Student: Which surface of the target, a P-II family nitrogen regulator from Cyanophyceae, does this 80-residue minibinder cover?

Target: MKKIEAIVPADNLALVETALANAEIINMTVSTVRTYNRQMRQVQRYRGVEFTTNLMSQLKVEIVVENSQVDLLVVKITDAIRTLELGEGKIFITPVEQAIRACPTEV

Starting binder: DDDAELLKEKRIDIKNKKGEKYRINIYFYRGKNNGKIYYDAIIIVHHKETSQVSIIGGRSLKEAKKRALEEVKLIIKSIQ

Predicted starting complex, target first:
């Protein structure tokens, strides 16, 4: 098994979700991440104060899939990122030794 | 609606100080989205059972190449 971690702009999330749903991937974890880019400065506002930062807010989508699905899913995620103008992203593919489901106990 | 055309590809084989092998594939594309032409680079780094894919866009082929070259330099520096 492999874990795919895709770091994508927030604007791309809906396209990535659609691409994964079309591949019958029903479980994913989405988290907010800040990424550092020394070549990009962003003006941000908080409570009326403007400041410049090299940190970008992006989303991380994580899925665990069979080895045979990896190539197809990477293509689909890449295409979802590329359909927006100036799309950028990173995808990490790492082996997973075990995936163990923790079943909740109903009381 | 969108077909990305592969314009060029490159391969770099490199080893780190410990002798571990890395393969970097770089693909340059021209595509069309909503009638607008875009350019991007796909950088794939392979090491053992892991891979890293970087997708780097540009408004021109020159911009995409420049940004991709900068990324490849960082990748090579991190390997060595």
């Amino acid at each position: 098994m492999k874990k795919i971690e895709a770091i994508v702009p927030a604007d791309n999330l809906a396209l990535v979700e659609t691409a994964l749903a079309n591949a019958e991937i029903i479980n994913m974890t989405v988290s907010t991440v800040r990424t550092y880019n020394r070549q990009m400065r962003q003006v941000q506002r908080y409570r009326g104060v403007e400041f410049t930062t090299n940190l970008m807010s992006q989303l991380k989508v994580e899925i665990v899939v069979e080895n045979s699905q990896v190539d197809l899913l990477v293509v689909k995620i890449t295409d979802a990122i590329r359909t927006l103008e100036l799309g950028e992203g990173k995808i990490f593919i790492t082996p997973v030794e075990q995936a163990i489901r923790a079943c909740p106990t109903e009381v | 609606d969108d077909d990305a055309e592969l314009l060029k590809e490159k391969r770099i084989d490199i080893k780190n100080k410990k002798g571990e092998k890395y393969r970097i594939n770089i693909y340059f594309y021209r595509g069309k989205n909503n009638g607008k032409i875009y350019y991007d680079a796909i950088i794939i780094v392979h090491h053992k059972e892991t891979s890293q894919v970087s997708i780097i866009g540009g408004r021109s082929l020159k911009e995409a190449k420049k940004r991709a070259l900068e990324e490849v330099k960082l990748i090579i520096k991190s390997i060595q």

Tutor: It covers the edge of the target strand from E88 to P95, the preceding loop, and the helix carrying T78, I81 and R82. The binder's fourth strand pairs with that edge through backbone hydrogen bonds, while its second and third strands face target R82. All structures and binding effects here are computed predictions, not measurements.

Student: With the starting binder as the reference, evaluate G58R: better binder, worse binder, or equivalent?

Tutor: A far better binder, by prediction. Glycine at the end of the binder's fourth strand only grazes target L86, whereas arginine forms a salt bridge with target E88. Binder I56 also settles against E88, though binder Y38 loses contact with target R82 and binder S54 loses its hydrogen bond to target K90. The new charge pair plausibly drives the gain, and this design becomes the reference.

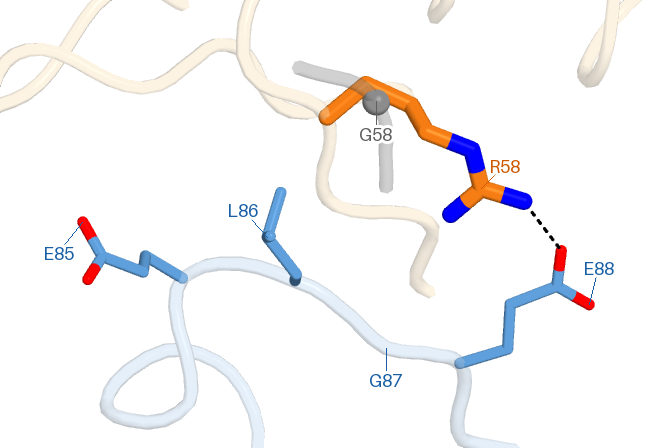
G58R beside target E85, L86, G87 and E88, with the old side chain gray, the new one orange and target residues blue. Each close-up shows one of several predicted models, with close polar atoms joined by dashes; the description keeps to bonds found in a majority of the models.

Student: What's T50V likely to do to binding?

Tutor: Likely diminish it greatly. Threonine at the start of the binder's fourth strand rests against target T94, and with valine the binder cannot be placed reliably. The side chains are similar in size, so the lost hydroxyl may matter, but the contacts don't show how. The reference stays.

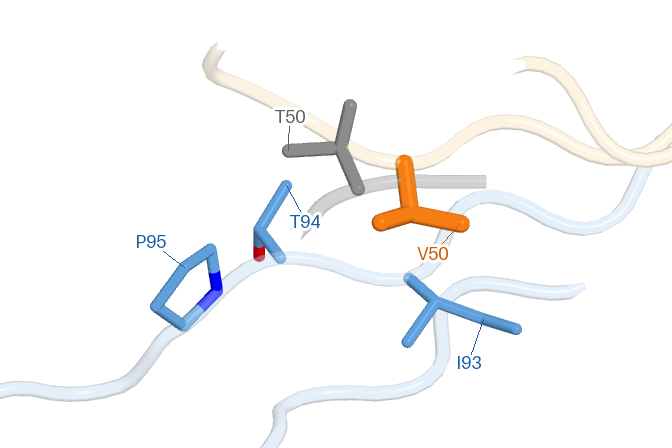
T50V with target I93, T94 and P95.

Student: If you tried R59V in the binder, what outcome would you anticipate?

Tutor: A large decline in predicted binding, so arginine stays. From its binder loop it only brushes target E85 and L86, and valine still brushes L86. However, binder R58 trades its salt bridge with target E88 for a hydrogen bond to the backbone of target R82, and binder I56 leaves E88. R59 may help position its neighbors, and its charge suits this acidic patch.

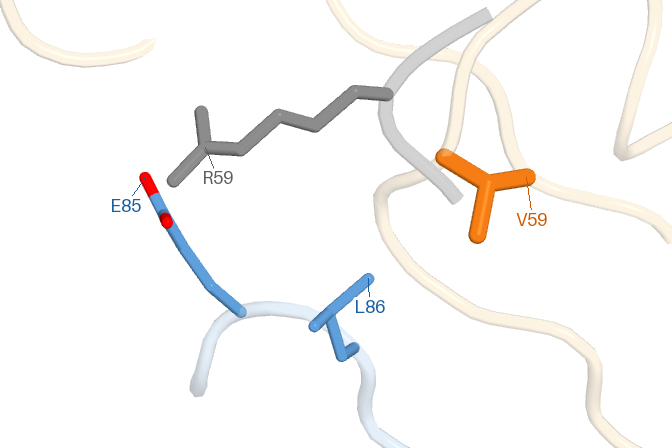
R59V near target E85 and L86.

Student: Is G57V better, worse, or equivalent?

Tutor: Equivalent, as modeled. Both residues make the backbone hydrogen bond from the binder's fourth strand to target G87. Valine adds contact with target R82 and L86, so there appears to be room for a side chain, but filling it brings no clear benefit. The reference keeps glycine.

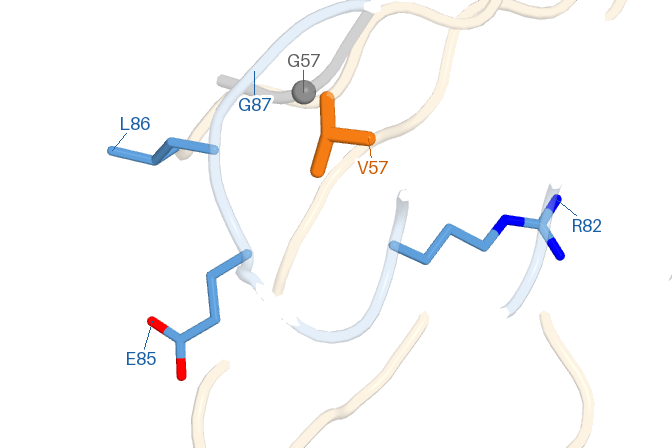
G57V with target R82, E85, L86 and G87.

Student: What's I56Y likely to do to binding?

Tutor: Likely diminish it sharply. Isoleucine on the binder's fourth strand lies against target E88, while the tyrosine design has no dependable bound arrangement. The larger ring may not fit, or the strand may need a beta-branched residue here, though both are inferences. Isoleucine is retained.

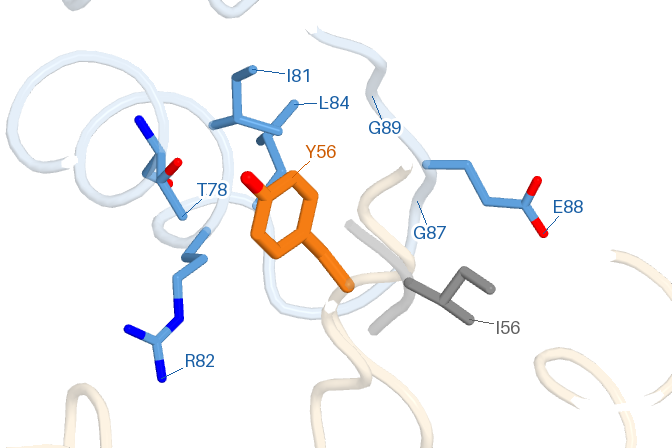
I56Y, with the variant laid onto the earlier design's pose, among target T78, I81, R82 and E88.

Student: What would you anticipate from Q52F?

Tutor: A decline in computed binding. Glutamine on the binder's fourth strand contacts target K90 and F92, and so does phenylalanine. Placing one aromatic ring beside another can be favorable, but it doesn't pay here, and the unchanged contacts leave the loss unexplained. The reference stands.

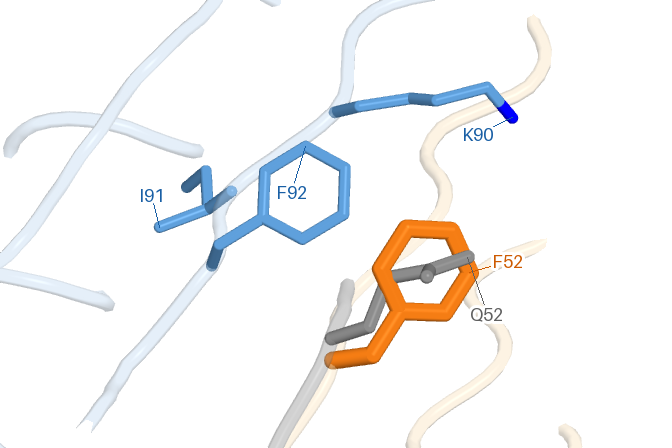
Q52F beside target K90, I91 and F92.

Student: Evaluate A4S together with Y38F: better, worse, or equivalent?

Tutor: A better binder, the predictions say. Alanine on the binder's first strand scarcely reaches target R82, whereas serine hydrogen-bonds to it. On the third strand, phenylalanine leans on target E85 just as tyrosine does. Binder I42 also gains contact with target R82, and binder E49 gains a salt bridge with target K2. Neither substitution can take the credit alone, and both enter the new reference.

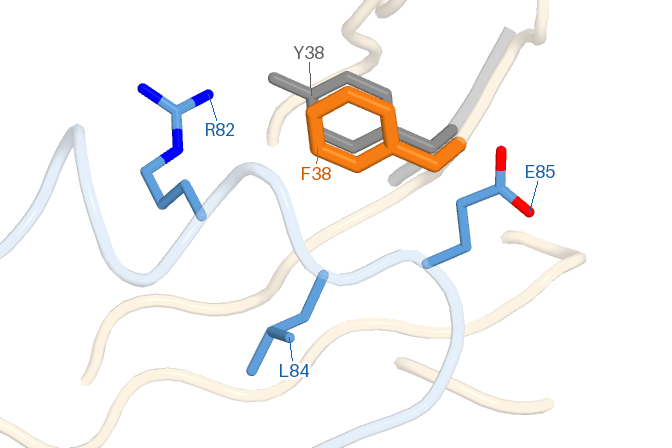
Y38F with target R82, L84 and E85.

Student: What are K36E and D40E together likely to do?

Tutor: Likely diminish binding. Both sit on the binder's third strand. Lysine at 36 lies against target E85, so glutamate there brings like charges together. Glutamate at 40 keeps aspartate's salt bridge with target R82, but binder S4, I42 and I55 lose their contacts with that arginine. Repulsion, the longer side chain at 40, or both could be responsible. Neither is kept.

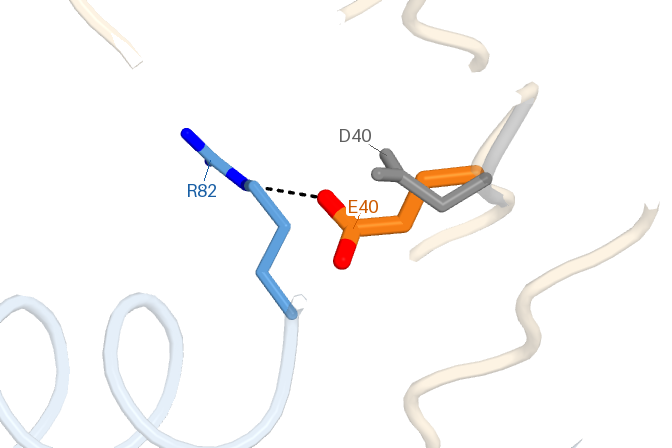
D40E beside target R82.

Student: If you tried T50V with S51V, what would you anticipate?

Tutor: A steep predicted decline. In the reference, binder T50 touches target T94 and binder S51 pairs its backbone with target I93. With both valines, no trustworthy placement emerges. T50V alone has a similar effect on an earlier reference, so this design says little about S51V itself. The reference is unchanged.

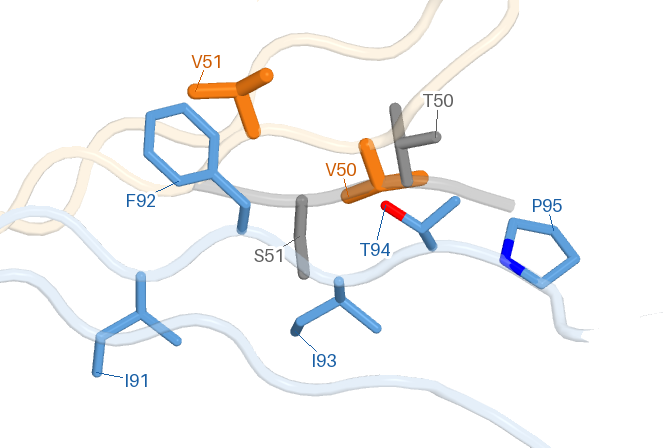
S51V and T50V along the target strand from I91 to P95.

Student: Evaluate Q52M: better, worse, or equivalent?

Tutor: Equivalent in predicted binding, so glutamine stays. Methionine lies against target F92 as glutamine does. Given the decline with phenylalanine, this binder position may prefer a flexible, unbranched side chain, whether or not it is polar.

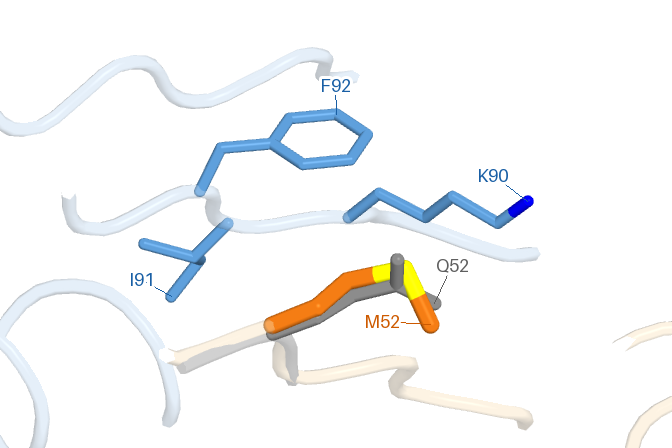
Q52M beside target K90, I91 and F92.

Student: What's D2L likely to do to binding?

Tutor: Likely enhance it. Aspartate in the binder's N-terminal loop has no consistent contact with the target, but leucine nestles against target R82. An acid might seem the natural partner, yet arginine also offers a hydrocarbon stem and a flat face, and leucine probably helps by covering some of that surface. This design becomes the reference.

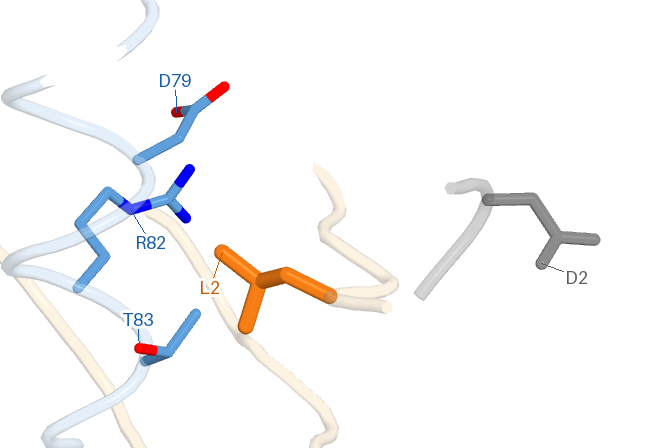
D2L, with the old binder laid onto the new pose, near target D79, R82 and T83.

Student: What outcome would you anticipate from I55P with K66R?

Tutor: A decline in modeled binding. Isoleucine on the binder's fourth strand reaches target T78, I81, G89 and I91. Proline keeps I81 and G89, including a backbone hydrogen bond to G89, but loses T78 and I91. Binder Y29 also leaves target R82, and binder R58 loses its hydrogen bond to target G87. Neither lysine nor arginine at 66, in the binder's helix, steadily touches the target. Proline is the likelier cause, being shorter and poorly suited to strands, but it isn't isolated here. Neither substitution is kept.

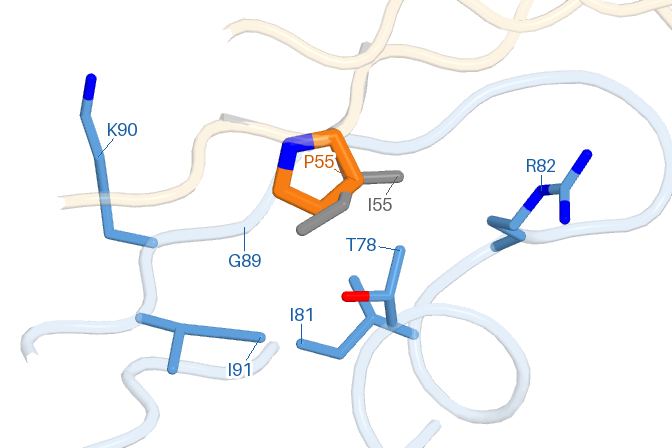
I55P among target T78, I81, G89 and I91.

Student: Is S51V on its own better, worse, or equivalent?

Tutor: A far worse binder, by prediction. Serine pairs its backbone with target I93, and with valine the bound position becomes uncertain. Valine normally suits strands and could make the same backbone bond, so that contact doesn't explain the result. Perhaps its branched side chain crowds the site. Serine stays.

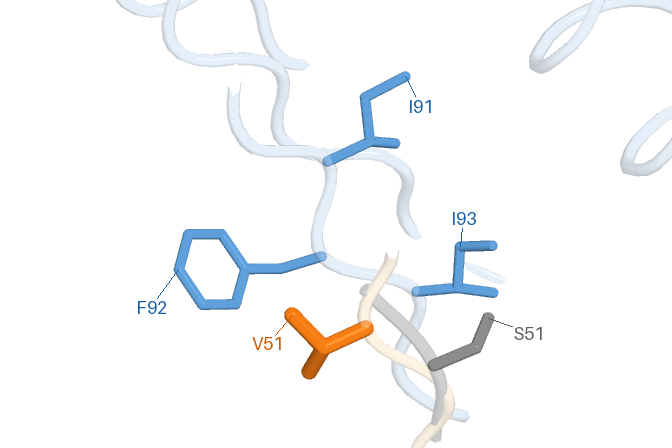
S51V with target I91, F92 and I93.

Student: What's F38H likely to do to binding?

Tutor: Likely nothing. Histidine on the binder's third strand preserves phenylalanine's contact with target E85 and adds a hydrogen bond to the backbone of target R82. That bond may only repay the cost of taking a polar ring out of water. The reference keeps phenylalanine.

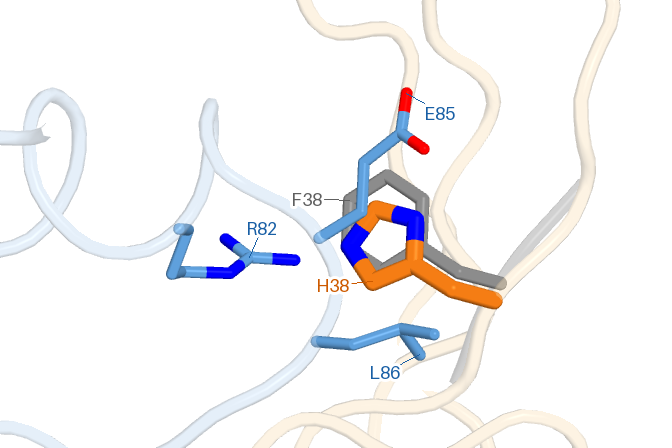
F38H near target R82, E85 and L86.

Student: If you tried E70K, what would you anticipate?

Tutor: Essentially no change in predicted binding. Glutamate in the binder's helix has no lasting target contact, and lysine just skims target Q39. Binder Q52 gains contact with target K90, to no evident effect. The reversed charge is probably too peripheral to matter, and it isn't adopted.

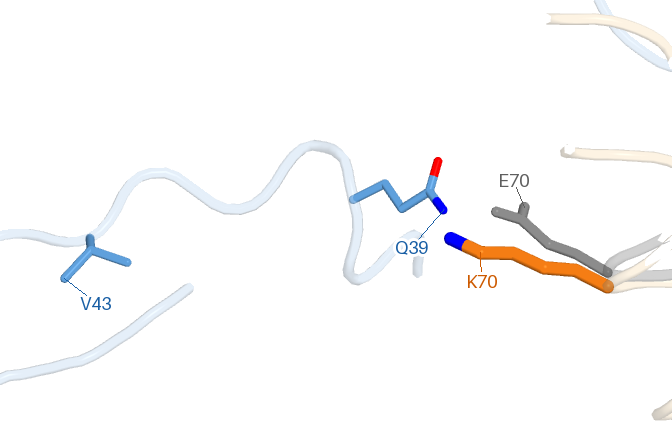
E70K near target Q39 and V43.

Student: Evaluate K77Q: better, worse, or equivalent?

Tutor: Equivalent, as computed. Neither lysine nor glutamine at this position in the binder's helix engages the target consistently, so there seems little to gain or lose. The reference keeps lysine.

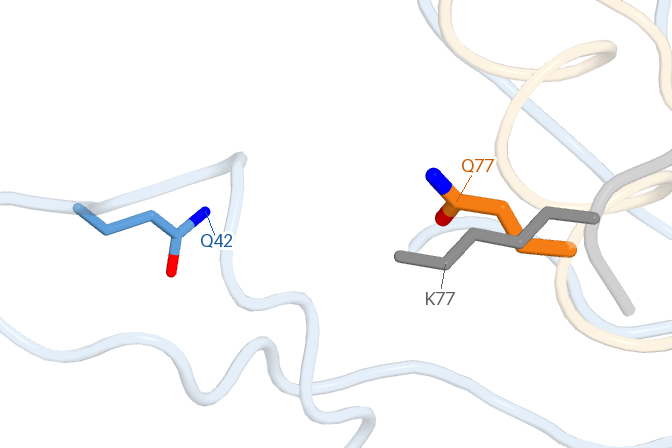
K77Q near target Q42.

Student: Which design is best overall?

Tutor: The one carrying G58R, A4S, Y38F and D2L. It is predicted to bind far better than the start, and its interface is modeled with confidence.

Final binder: DLDSELLKEKRIDIKNKKGEKYRINIYFYRGKNNGKIFYDAIIIVHHKETSQVSIIGRRSLKEAKKRALEEVKLIIKSIQ

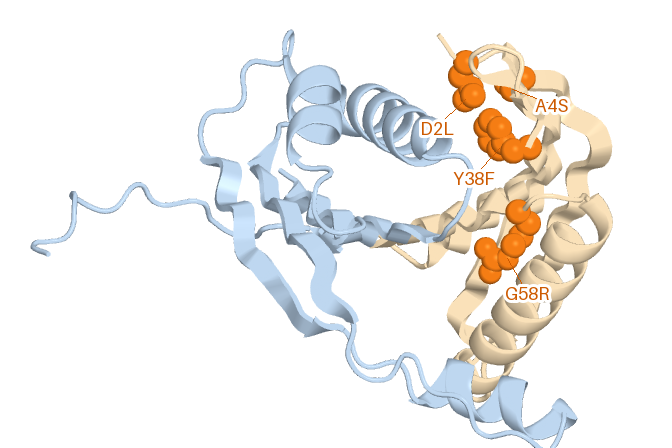
The whole final complex, with the target pale blue, the binder pale orange and the side chains that differ from the start as orange spheres.

Student: What does this target want from a binder?

Tutor: The predictions favor a strand paired along the target's edge, with binder S51, V53, I55 and G57 bonding to the backbones of target I93, I91, G89 and G87. On that binder strand they favor small hydroxyl-bearing residues at 50 and 51, a flexible side chain at 52, and isoleucines at 55 and 56.

Around the strand, they favor complementary charges: binder R58 and R67 against target E88, with binder R59 nearby, binder E71 against target K90, and binder D40 against target R82. They also favor surrounding R82 with nonpolar or aromatic side chains, here binder L2, Y29 and I42, and keeping a ring at binder 38 against target E85. Binder S4 is less certain, since its hydrogen bond is absent from the final interface.

They disfavor valine at binder 50, 51 or 59, phenylalanine at 52 and tyrosine at 56. Proline at 55 and an acid at 36 also look unfavorable, though each appears only alongside another substitution. Extra contacts from valine at 57 or histidine at 38, and charge changes at 70 or 77, bring no predicted gain.